# Nanobody variants against a Solibacillus antibiotic biosynthesis monooxygenase

The surface the nanobody covers on this Solibacillus antibiotic biosynthesis monooxygenase comprises an exposed β-strand, a hydrophobic patch beside it and an adjoining helix. All structures and binding effects here are computed; no binder was made or assayed.

Target sequence: MFTVTNRICVKKGFGHKMAPAFIASKSLLNWDGFNKVEVNVCTQPEDHDEMNIMSYWDTLEQFESWRISDDFKAIHSRQASGSGESPVISNRVVISEIAGVLAK

Starting nanobody: QVKLEESGGGSVQTGGSLRLTCAASGRTASINAMGWFRQAPGKEREFVSGIQFFGNRIGYADSVKGRFTISRDNAKNTVDLQMNSLKPEDTAIYYCAASEESYANRFGVDMDYWGQGTQVTVSS

Here is the predicted structure of the unmutated complex.
């Protein structure tokens, strides 16, 4: 099982404001191998907010099938055509294999 | 890792057109920007055009605006550069580049992967 995390720096104060947009699309729920997506917001830095859009996948192949799909393209087109000035400063996608889980 | 391969280079007369293609292969899921650079003999490598994937932002160097068009095929992991109205000053080796990090206000910053380059020659 893998996580694919989009690590986004946004202008201070926009982390919580933008969070709902990243879980608005229901199309992802129909994809084989998709488990969940979490939106984490860190407000500790003084000059920006950090967001981690962490998705959970059974395999990287299943994630890649979604990434190249029209569903993915539609989501990214909406983000690009949103309101005027984007609060995004930078982003980086990090792929990790889940090496262990301790859960209740 | 990521491998970038350029194609479509060649020779053309002034006013002509060429289309360059860069194909990304390997572990491409972490790539967030792709673009084109060029290096003429005796000159430093310079940014030509780029696409940032998150937000679909496109940038051009001033010297190519209105003549060059960059486009991306998400499914094929390719980026094309359509070069129209070519001038002798466009003669250079054109390099594809890709990065894992993307910056909203800047293009061609901190590129992680580079292609081998393809020669473009524009004759008078």
């Amino acid at each position: 099982m893998f996580t694919v995390t989009n690590r986004i720096c946004v202008k201070k104060g926009f982390g919580h404001k933008m969070a709902p947009a990243f879980i608005a699309s229901k199309s992802l729920l129909n994809w084989d191998g998709f488990n969940k997506v979490e939106v984490n917001v860190c407000t500790q830095p003084e000059d920006h907010d950090e967001m981690n859009i962490m998705s959970y996948w059974d395999t990287l192949e299943q994630f890649e099938s979604w990434r190249i799909s029209d569903d993915f393209k539609a989501i990214h087109s909406r983000q690009a055509s949103g309101s005027g000035e984007s609060p995004v400063i930078s982003n980086r996608v990090v792929i990790s294999e889940i090496a262990g889980v301790l859960a209740k | 890792q990521v491998k970038l391969e350029e194609s479509g280079g060649g020779s053309v007369q002034t006013g002509g057109s060429l289309r360059l293609t860069c194909a990304a292969s390997g572990r491409t899921a972490s790539i967030n920007a792709m673009g084109w650079f060029r290096q003429a003999p005796g000159k430093e490598r310079e940014f030509v055009s780029g696409i940032q994937f998150f937000g679909n932002r496109i940038g051009y160097a001033d010297s190519v605006k209105g003549r060059f068009t960059i486009s991306r095929d998400n499914a094929k992991n390719t980026v094309d550069l359509q070069m129209n109205s070519l001038k002798p000053e466009d003669t250079a080796i054109y390099y594809c580049a890709a990065s894992e990090e993307s910056y909203a206000n800047r293009f061609g910053v901190d590129m992680d992967y580079w292609g081998q380059g393809t020669q473009v020659t524009v004759s008078s």

Numbering is sequential along each chain rather than by an antibody scheme. Initially, the binder's CDR3 pairs with the target strand at Ile89 and Asn91, CDR2 meets the patch around target Ile8 and Val88, and CDR1 and the framework reach target helix residues Phe63 and Arg67. Every replacement is in the binder. Each variant is built on and compared with the reference, the best design so far.

## 1. Ala33Gln and Ser99Gly

Engineered into the starting design, Ala33Gln and Ser99Gly are predicted to tighten binding. Neither position 33 in CDR1 nor 99 in CDR3 makes lasting target contact before or after, although binder Asn56 now rests against target Ala80. The benefit may come indirectly through loop shape, and cannot be assigned to either replacement. Both enter the reference.

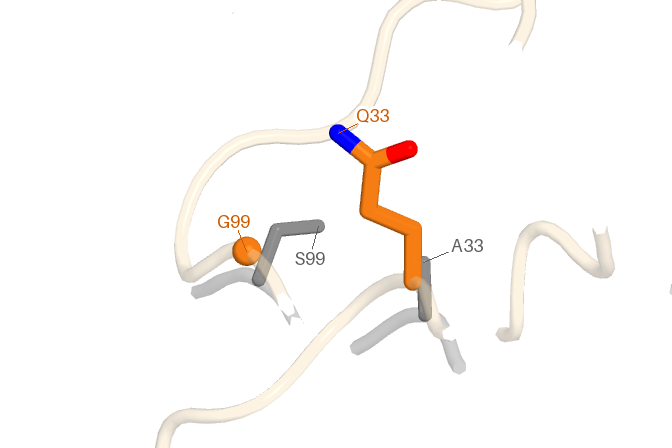
Ala33Gln and Ser99Gly, with old side chains gray and new ones orange; target residues, blue in other close-ups, are too distant to appear. Only one of the repeated predictions is pictured each time, with dashes for its possible hydrogen bonds; only those that persist from model to model count as bonds in the text.

## 2. Arg57Lys and Ser102Asp

Arg57Lys with Ser102Asp is expected to lower affinity. In CDR2, lysine gives up the arginine's faint contact with target Ser86. In CDR3, aspartate keeps the backbone hydrogen bond to target Asn91 but brings a charge to the paired strands, where it may be poorly solvated. Binder Asn56 also leaves target Ala80. The reference stands.

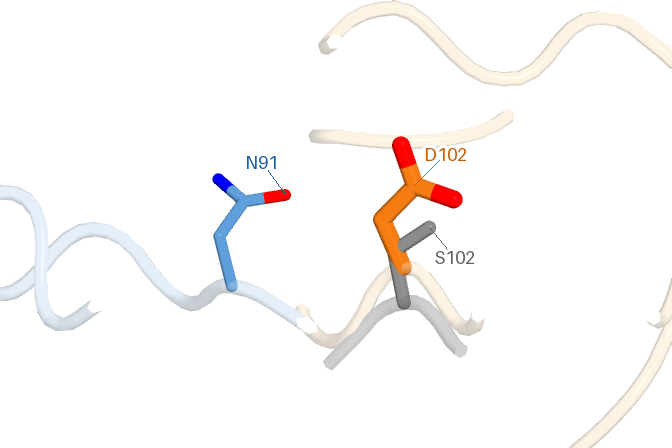
Ser102Asp beside target Asn91.

## 3. Phe54Val

Phe54Val likely disfavors complex formation. The CDR2 phenylalanine lies against target Ile8, Phe22, Val88 and Asn91, whereas valine reaches only Val88 and Asn91, suggesting that it is too short to fill the hydrophobic patch. The Asn56 contact and the hydrogen bond from binder Asn77 to target Arg67 also disappear. Phe54 is kept.

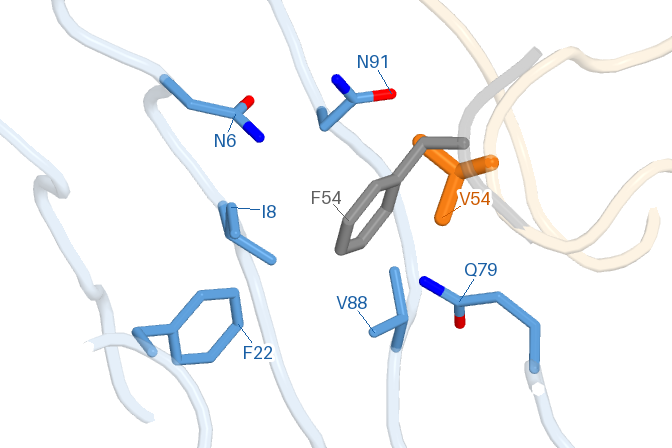
Phe54Val among target Asn6, Ile8, Phe22, Gln79, Val88 and Asn91.

## 4. Asn56Gly

Against the target, the Asn56Gly variant is predicted to perform on par with the reference. The CDR2 asparagine rests on target Ala80, while glycine only grazes Gln79 and Ala80. This contact therefore seems to contribute little, and probably does not explain the earlier outcomes. Asn56 stays.

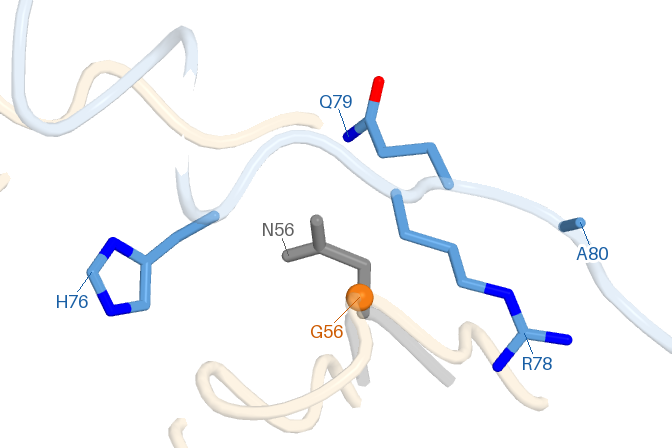
Asn56Gly near target His76, Arg78, Gln79 and Ala80.

## 5. Tyr103Arg

The modelled effect of Tyr103Arg is to improve binding. The CDR3 tyrosine lies against target Ser90, while arginine only brushes Ile89 and Ser90, so the contacts do not explain the gain. A flexible, charged side chain may suit this peripheral position better than a ring. Arg103 is carried forward.

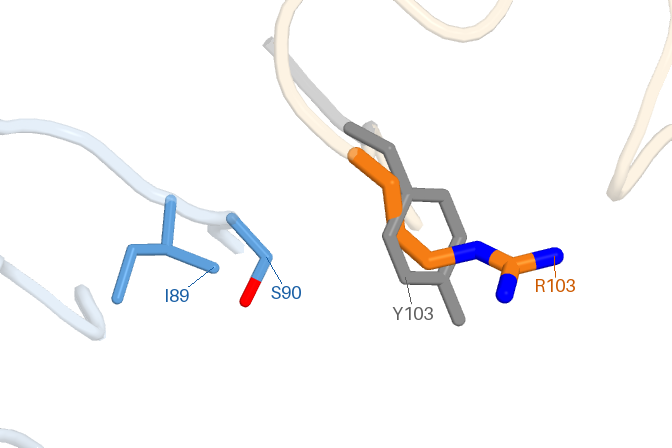
Tyr103Arg beside target Ile89 and Ser90.

## 6. Ala104Trp

Introduced into the reference, Ala104Trp is predicted to loosen binding. Like alanine, the CDR3 tryptophan touches target Ile89 and hydrogen-bonds to its backbone, and it additionally reaches Ser86 and Val88. Its bulk may strain the strand pairing enough to outweigh the added contact. Ala104 is retained.

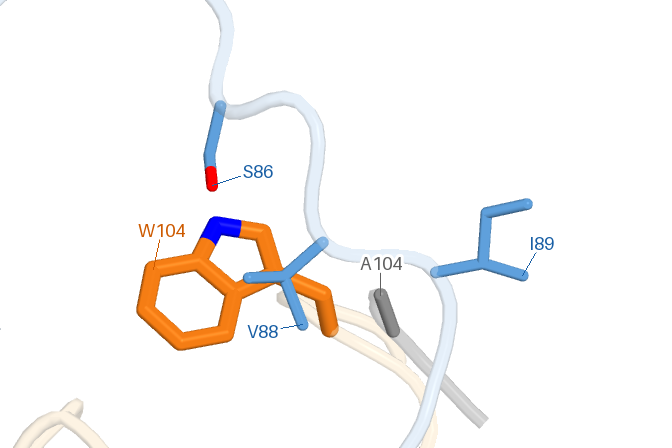
Ala104Trp with target Ser86, Val88 and Ile89.

## 7. Glu100Asn, Ser102Thr and Ala104Asn

Glu100Asn, Ser102Thr and Ala104Asn together are expected to lower affinity sharply. Neutral Asn100 loses the salt bridge to target Arg92, and polar Asn104 keeps its backbone bond to target Ile89 but loses the nonpolar contact. An extra hydrogen bond from Thr102 to target Asn91 does not compensate, nor do new contacts of binder Ser30 with target Ile95 and binder Glu101 with Arg92. The cost cannot be apportioned, and the set is dropped.

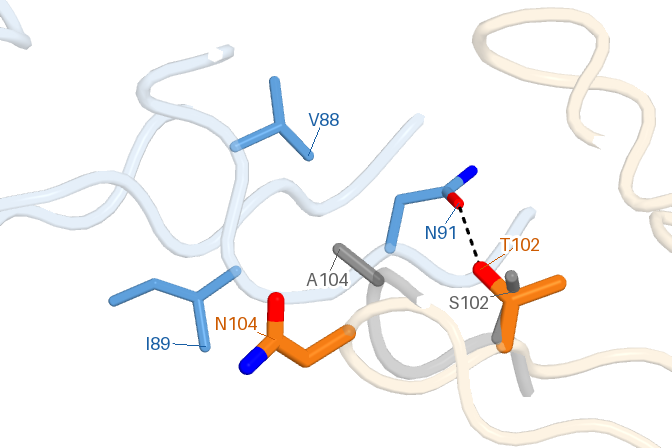
Ala104Asn and Ser102Thr along target Val88, Ile89 and Asn91.

## 8. Phe54Tyr and Ser102Pro

Phe54Tyr with Ser102Pro likely disfavors complex formation strongly. No reliable bound arrangement emerges, so explanations are tentative. Proline lacks an amide hydrogen and could break the backbone pairing with target Asn91, while tyrosine would bring a hydroxyl into the hydrophobic patch. Neither is adopted.

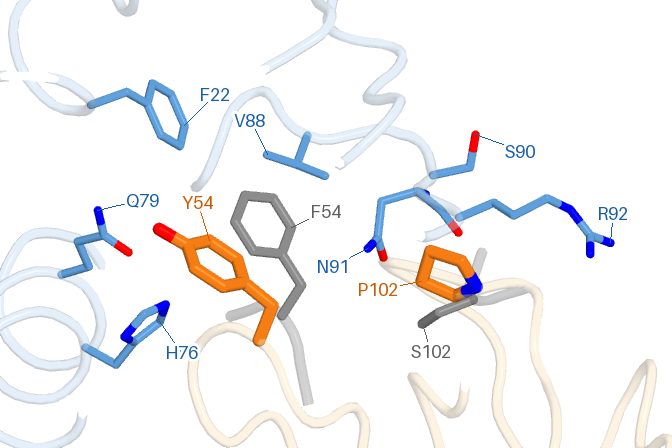
Phe54Tyr and Ser102Pro, overlaid on the reference pose, near target Phe22, Val88, Asn91 and Arg92.

## 9. Arg57Asn and Arg103Leu

The Arg57Asn and Arg103Leu variant is predicted to perform worse than the reference. Arg57, which by now hydrogen-bonds to target Ser86, gives way to a shorter residue with no stable contact. Leu103 skims target Ile89 and Ser90 just as arginine does. The lost bond or the reduced positive charge may be responsible, and both arginines stay.

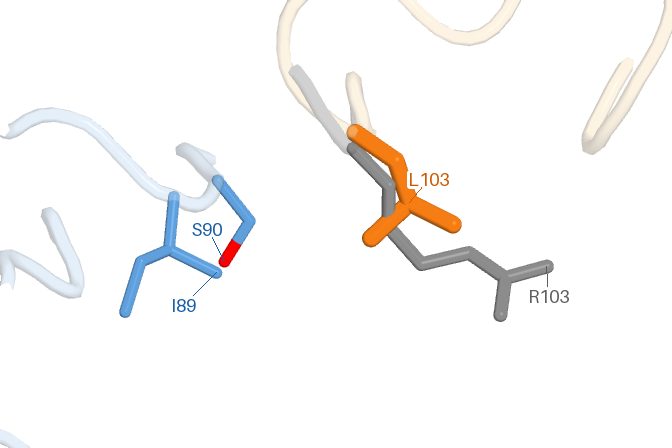
Arg103Leu beside target Ile89 and Ser90.

## 10. Arg57Tyr, Glu100Asp and Ser102Glu

The computed effect of Arg57Tyr, Glu100Asp and Ser102Glu is to reduce binding. Asp100 maintains the salt bridge to target Arg92, and Glu102 the backbone bond to target Asn91, but Tyr57 no longer hydrogen-bonds to target Ser86. Binder Ser30 gains contact with target Val93, while binder Asn77 releases target Arg67. As in variant 2, losing Arg57 coincides with an acid at 102, so their effects remain entangled. The reference is unchanged.

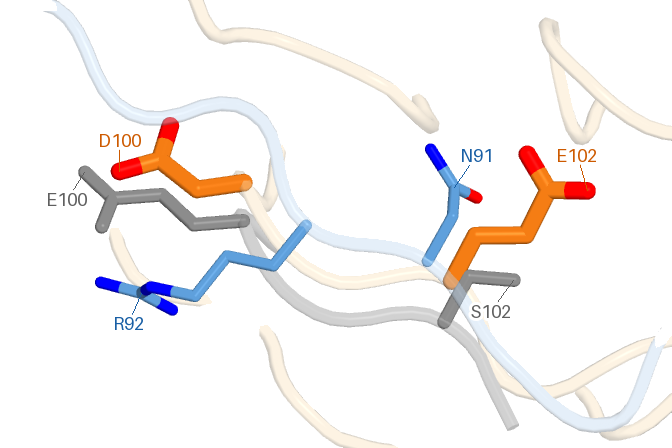
Ser102Glu and Glu100Asp with target Asn91 and Arg92.

## 11. Ala29Leu

Built into the reference, Ala29Leu is predicted to preserve binding. The CDR1 alanine lightly touches target Phe63, Glu64, Val93 and Ile95, and leucine fits more closely against Phe63, Glu64 and Ile95. The loss of the bond between binder Asn77 and target Arg67 may offset this. Ala29 remains.

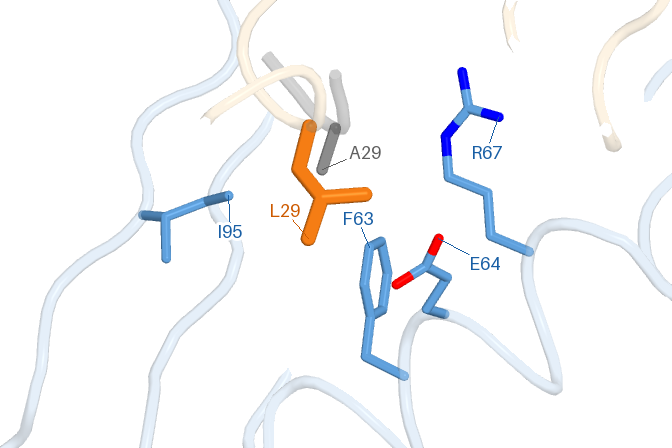
Ala29Leu among target Phe63, Glu64, Arg67 and Ile95.

## 12. Phe54Met, Glu100Asn and Arg103Lys

Phe54Met, Glu100Asn and Arg103Lys are expected to leave affinity intact. Methionine loses target Phe22 but still reaches Ile8, Val88 and Asn91, and lysine conserves the charge and light contacts at 103. Asn100 forfeits the salt bridge to target Arg92, while binder Glu101 settles against that arginine and binder Ser102 adds a hydrogen bond to target Asn91. The salt bridge thus appears dispensable in this setting. The set is not kept.

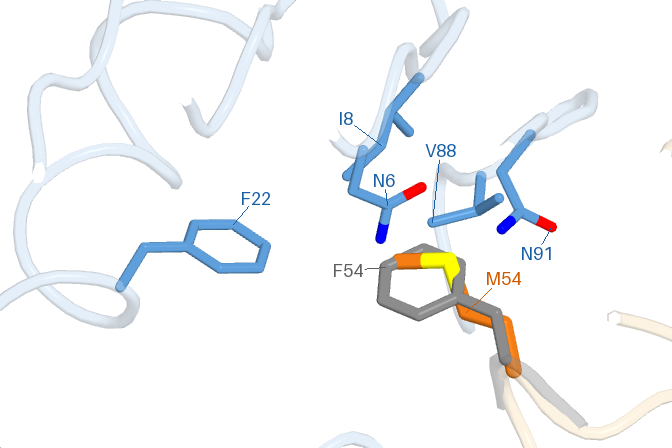
Phe54Met among target Asn6, Ile8, Phe22, Val88 and Asn91.

## 13. Thr28Trp, Phe54Leu and Glu100Asp

Thr28Trp, Phe54Leu and Glu100Asp likely favor complex formation. Where the CDR1 threonine only grazes target Arg67, tryptophan spreads across Glu64, Arg67 and Ile68, plausibly covering their aliphatic surfaces along the helix. Leu54 loses target Phe22 but holds Ile8, Val88 and Asn91. Asp100 exchanges the salt bridge for a backbone hydrogen bond with target Val93, extending the strand pairing. Binder Glu101 meets target Arg92, and binder Asn77 loses its bond to Arg67. The replacements share the credit, and all enter the reference.

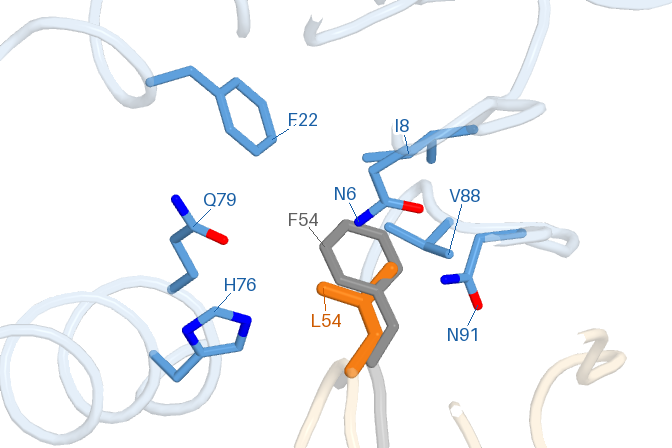
Phe54Leu surrounded by target residues including Ile8, Phe22, Val88 and Asn91.

## 14. Gly26Leu, Ala29Gly and Ser102Phe

The Gly26Leu, Ala29Gly and Ser102Phe variant is predicted to perform far worse than the reference. Its placement on the target is uncertain. Phenylalanine cannot form the side-chain hydrogen bond that Ser102 now makes to target Asn91, and may crowd the strand. Moving a glycine within CDR1 could also reshape that loop near target Phe63 and Glu64. The variant is discarded.

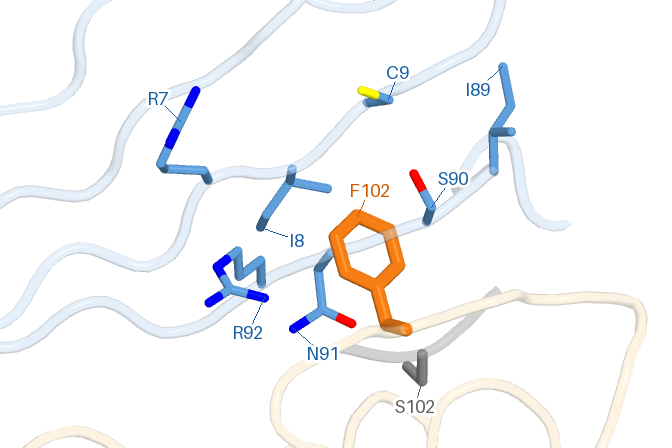
Ser102Phe, overlaid on the reference pose, near target residues including Ile8, Ile89, Asn91 and Arg92.

## 15. Ala29Gln and Leu54Ala

The predicted effect of Ala29Gln with Leu54Ala is to reduce binding greatly. Gln29 still meets target Phe63, but Ala54 loses target Ile8 and Val88 and scarcely reaches Asn91. Binder Asn32 also parts from target Val93. An emptied hydrophobic patch would agree with the valine result, although the glutamine may contribute. Neither replacement is kept.

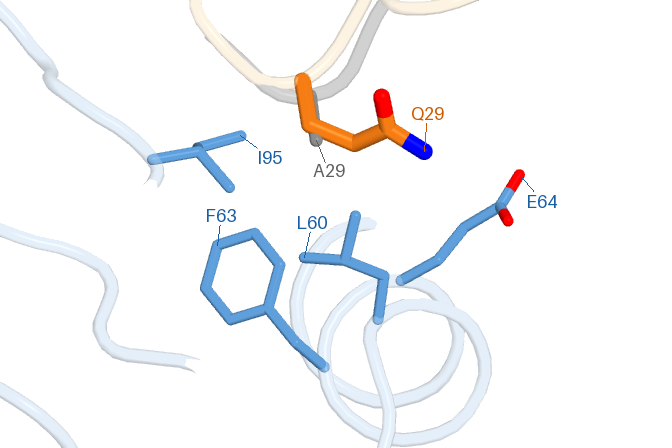
Ala29Gln near target Leu60, Phe63, Glu64 and Ile95.

## 16. Trp28Thr and Ser30Thr

Placed in the reference, Trp28Thr and Ser30Thr are predicted to loosen binding markedly. Thr28 abandons the target helix, while Thr30 contacts target Val93 and Ile95 as serine does. Binder Arg103 gains contact with target Ser90, but both Asn32 and the Asp100 backbone detach from target Val93. This supports a role for the tryptophan without isolating it, since branching at 30 could also disturb the fit. The reference holds.

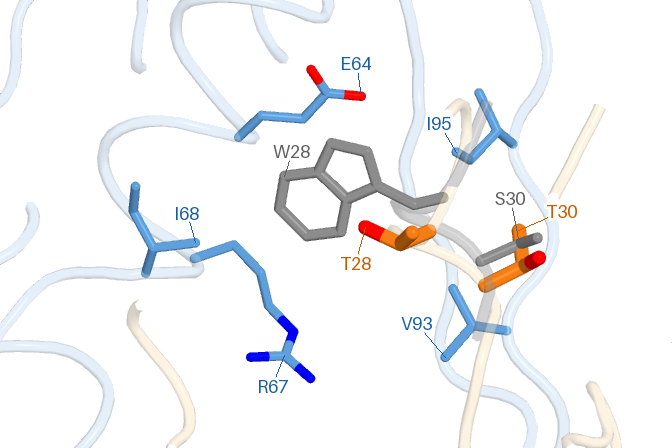
Ser30Thr and Trp28Thr with target Glu64, Arg67, Ile68, Val93 and Ile95.

## 17. Ala104Val

Ala104Val is expected to leave affinity essentially unchanged. Valine keeps the backbone bond and nonpolar contact with target Ile89 and also reaches Val88. Binder Arg103 gains contact with target Ser90, while binder Arg57 loses its bond to target Ser86. The position seems to accept modest growth, though not the bulk of tryptophan. Ala104 stays.

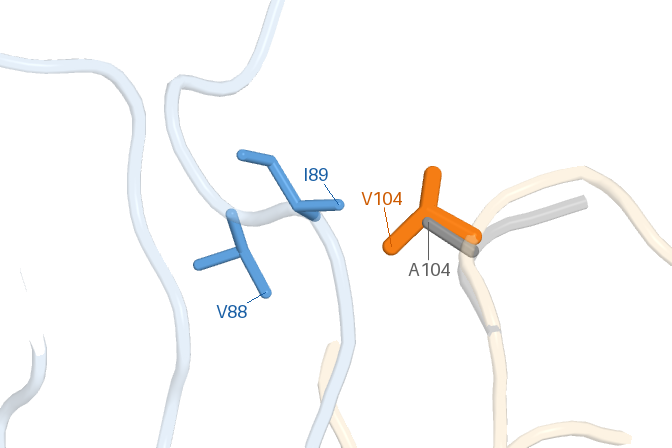
Ala104Val against target Val88 and Ile89.

## 18. Ser30Tyr

Ser30Tyr likely disfavors complex formation. The CDR1 tyrosine keeps contact with target Ile95 and hydrogen-bonds to its backbone, but loses Val93. Binder Ala29 also leaves target Phe63, and binder Asn32 and Asp100 separate from Val93. The large ring probably wedges this part of the interface open. Ser30 is retained.

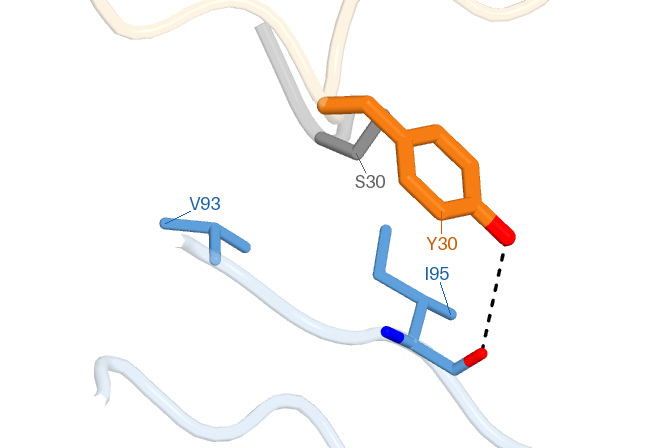
Ser30Tyr beside target Val93 and Ile95.

## 19. Ser30Arg, Ile31Thr and Asp100Asn

The Ser30Arg, Ile31Thr and Asp100Asn variant is predicted to perform much worse than the reference. No dependable complex is obtained. Arginine would place bulk and charge against target Val93 and Ile95, and Asn100 removes a negative charge near target Arg92. Ile31 only brushes target Arg67, but replacing it might alter CDR1. The cause is unresolved, and the set is rejected.

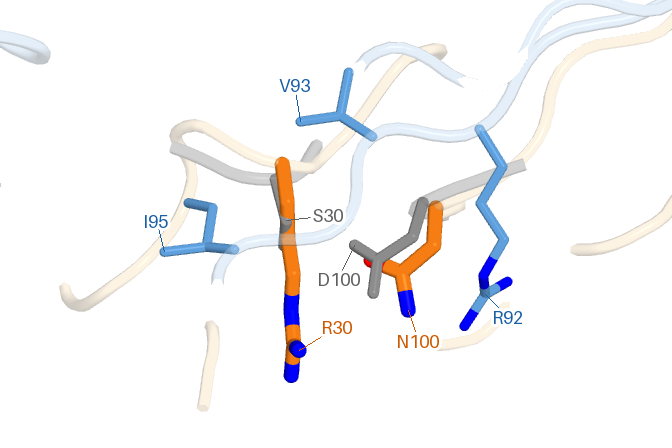
Ser30Arg and Asp100Asn with target Arg92, Val93 and Ile95.

## Final design and target preferences

The best design is variant 13, carrying Thr28Trp, Ala33Gln, Phe54Leu, Ser99Gly, Glu100Asp and Tyr103Arg. It is predicted to bind far better than the starting nanobody, through a confidently modelled interface.

Final sequence: QVKLEESGGGSVQTGGSLRLTCAASGRWASINQMGWFRQAPGKEREFVSGIQFLGNRIGYADSVKGRFTISRDNAKNTVDLQMNSLKPEDTAIYYCAAGDESRANRFGVDMDYWGQGTQVTVSS

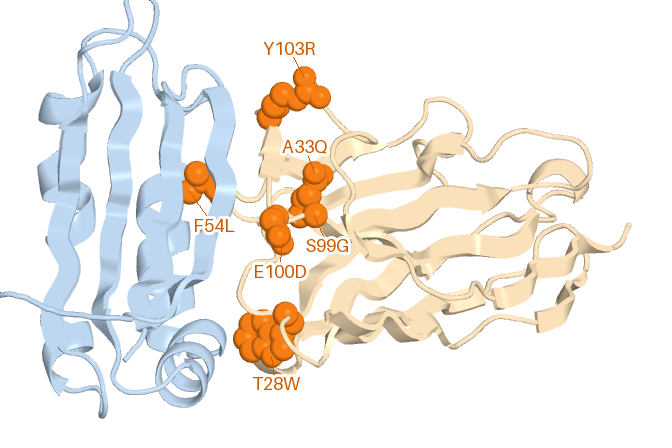
The final complex, with the target pale blue, the binder pale orange and side chains that differ from the start as orange spheres.

The predictions favor backbone pairing of binder positions 100, 102 and 104 with target Val93, Asn91 and Ile89. Serine suits 102, alanine or valine suits 104, and arginine is preferred to tyrosine at 103. Position 54 appears to need a hydrophobic side chain long enough to reach target Ile8, such as leucine, methionine or phenylalanine. Tryptophan at 28 covers the target helix, where framework Asn74 hydrogen-bonds to Arg67, and a small serine at 30 fits against target Val93 and Ile95. Arg57 is worth keeping, although it is never varied alone, while positions 29 and 56 tolerate some change.

The predictions argue against short side chains at 54 and large ones at 30 or 104. Acidic, aromatic or proline residues at 102 also look unfavorable, though they appear only in combinations. Added contact does not by itself improve predicted binding on this surface.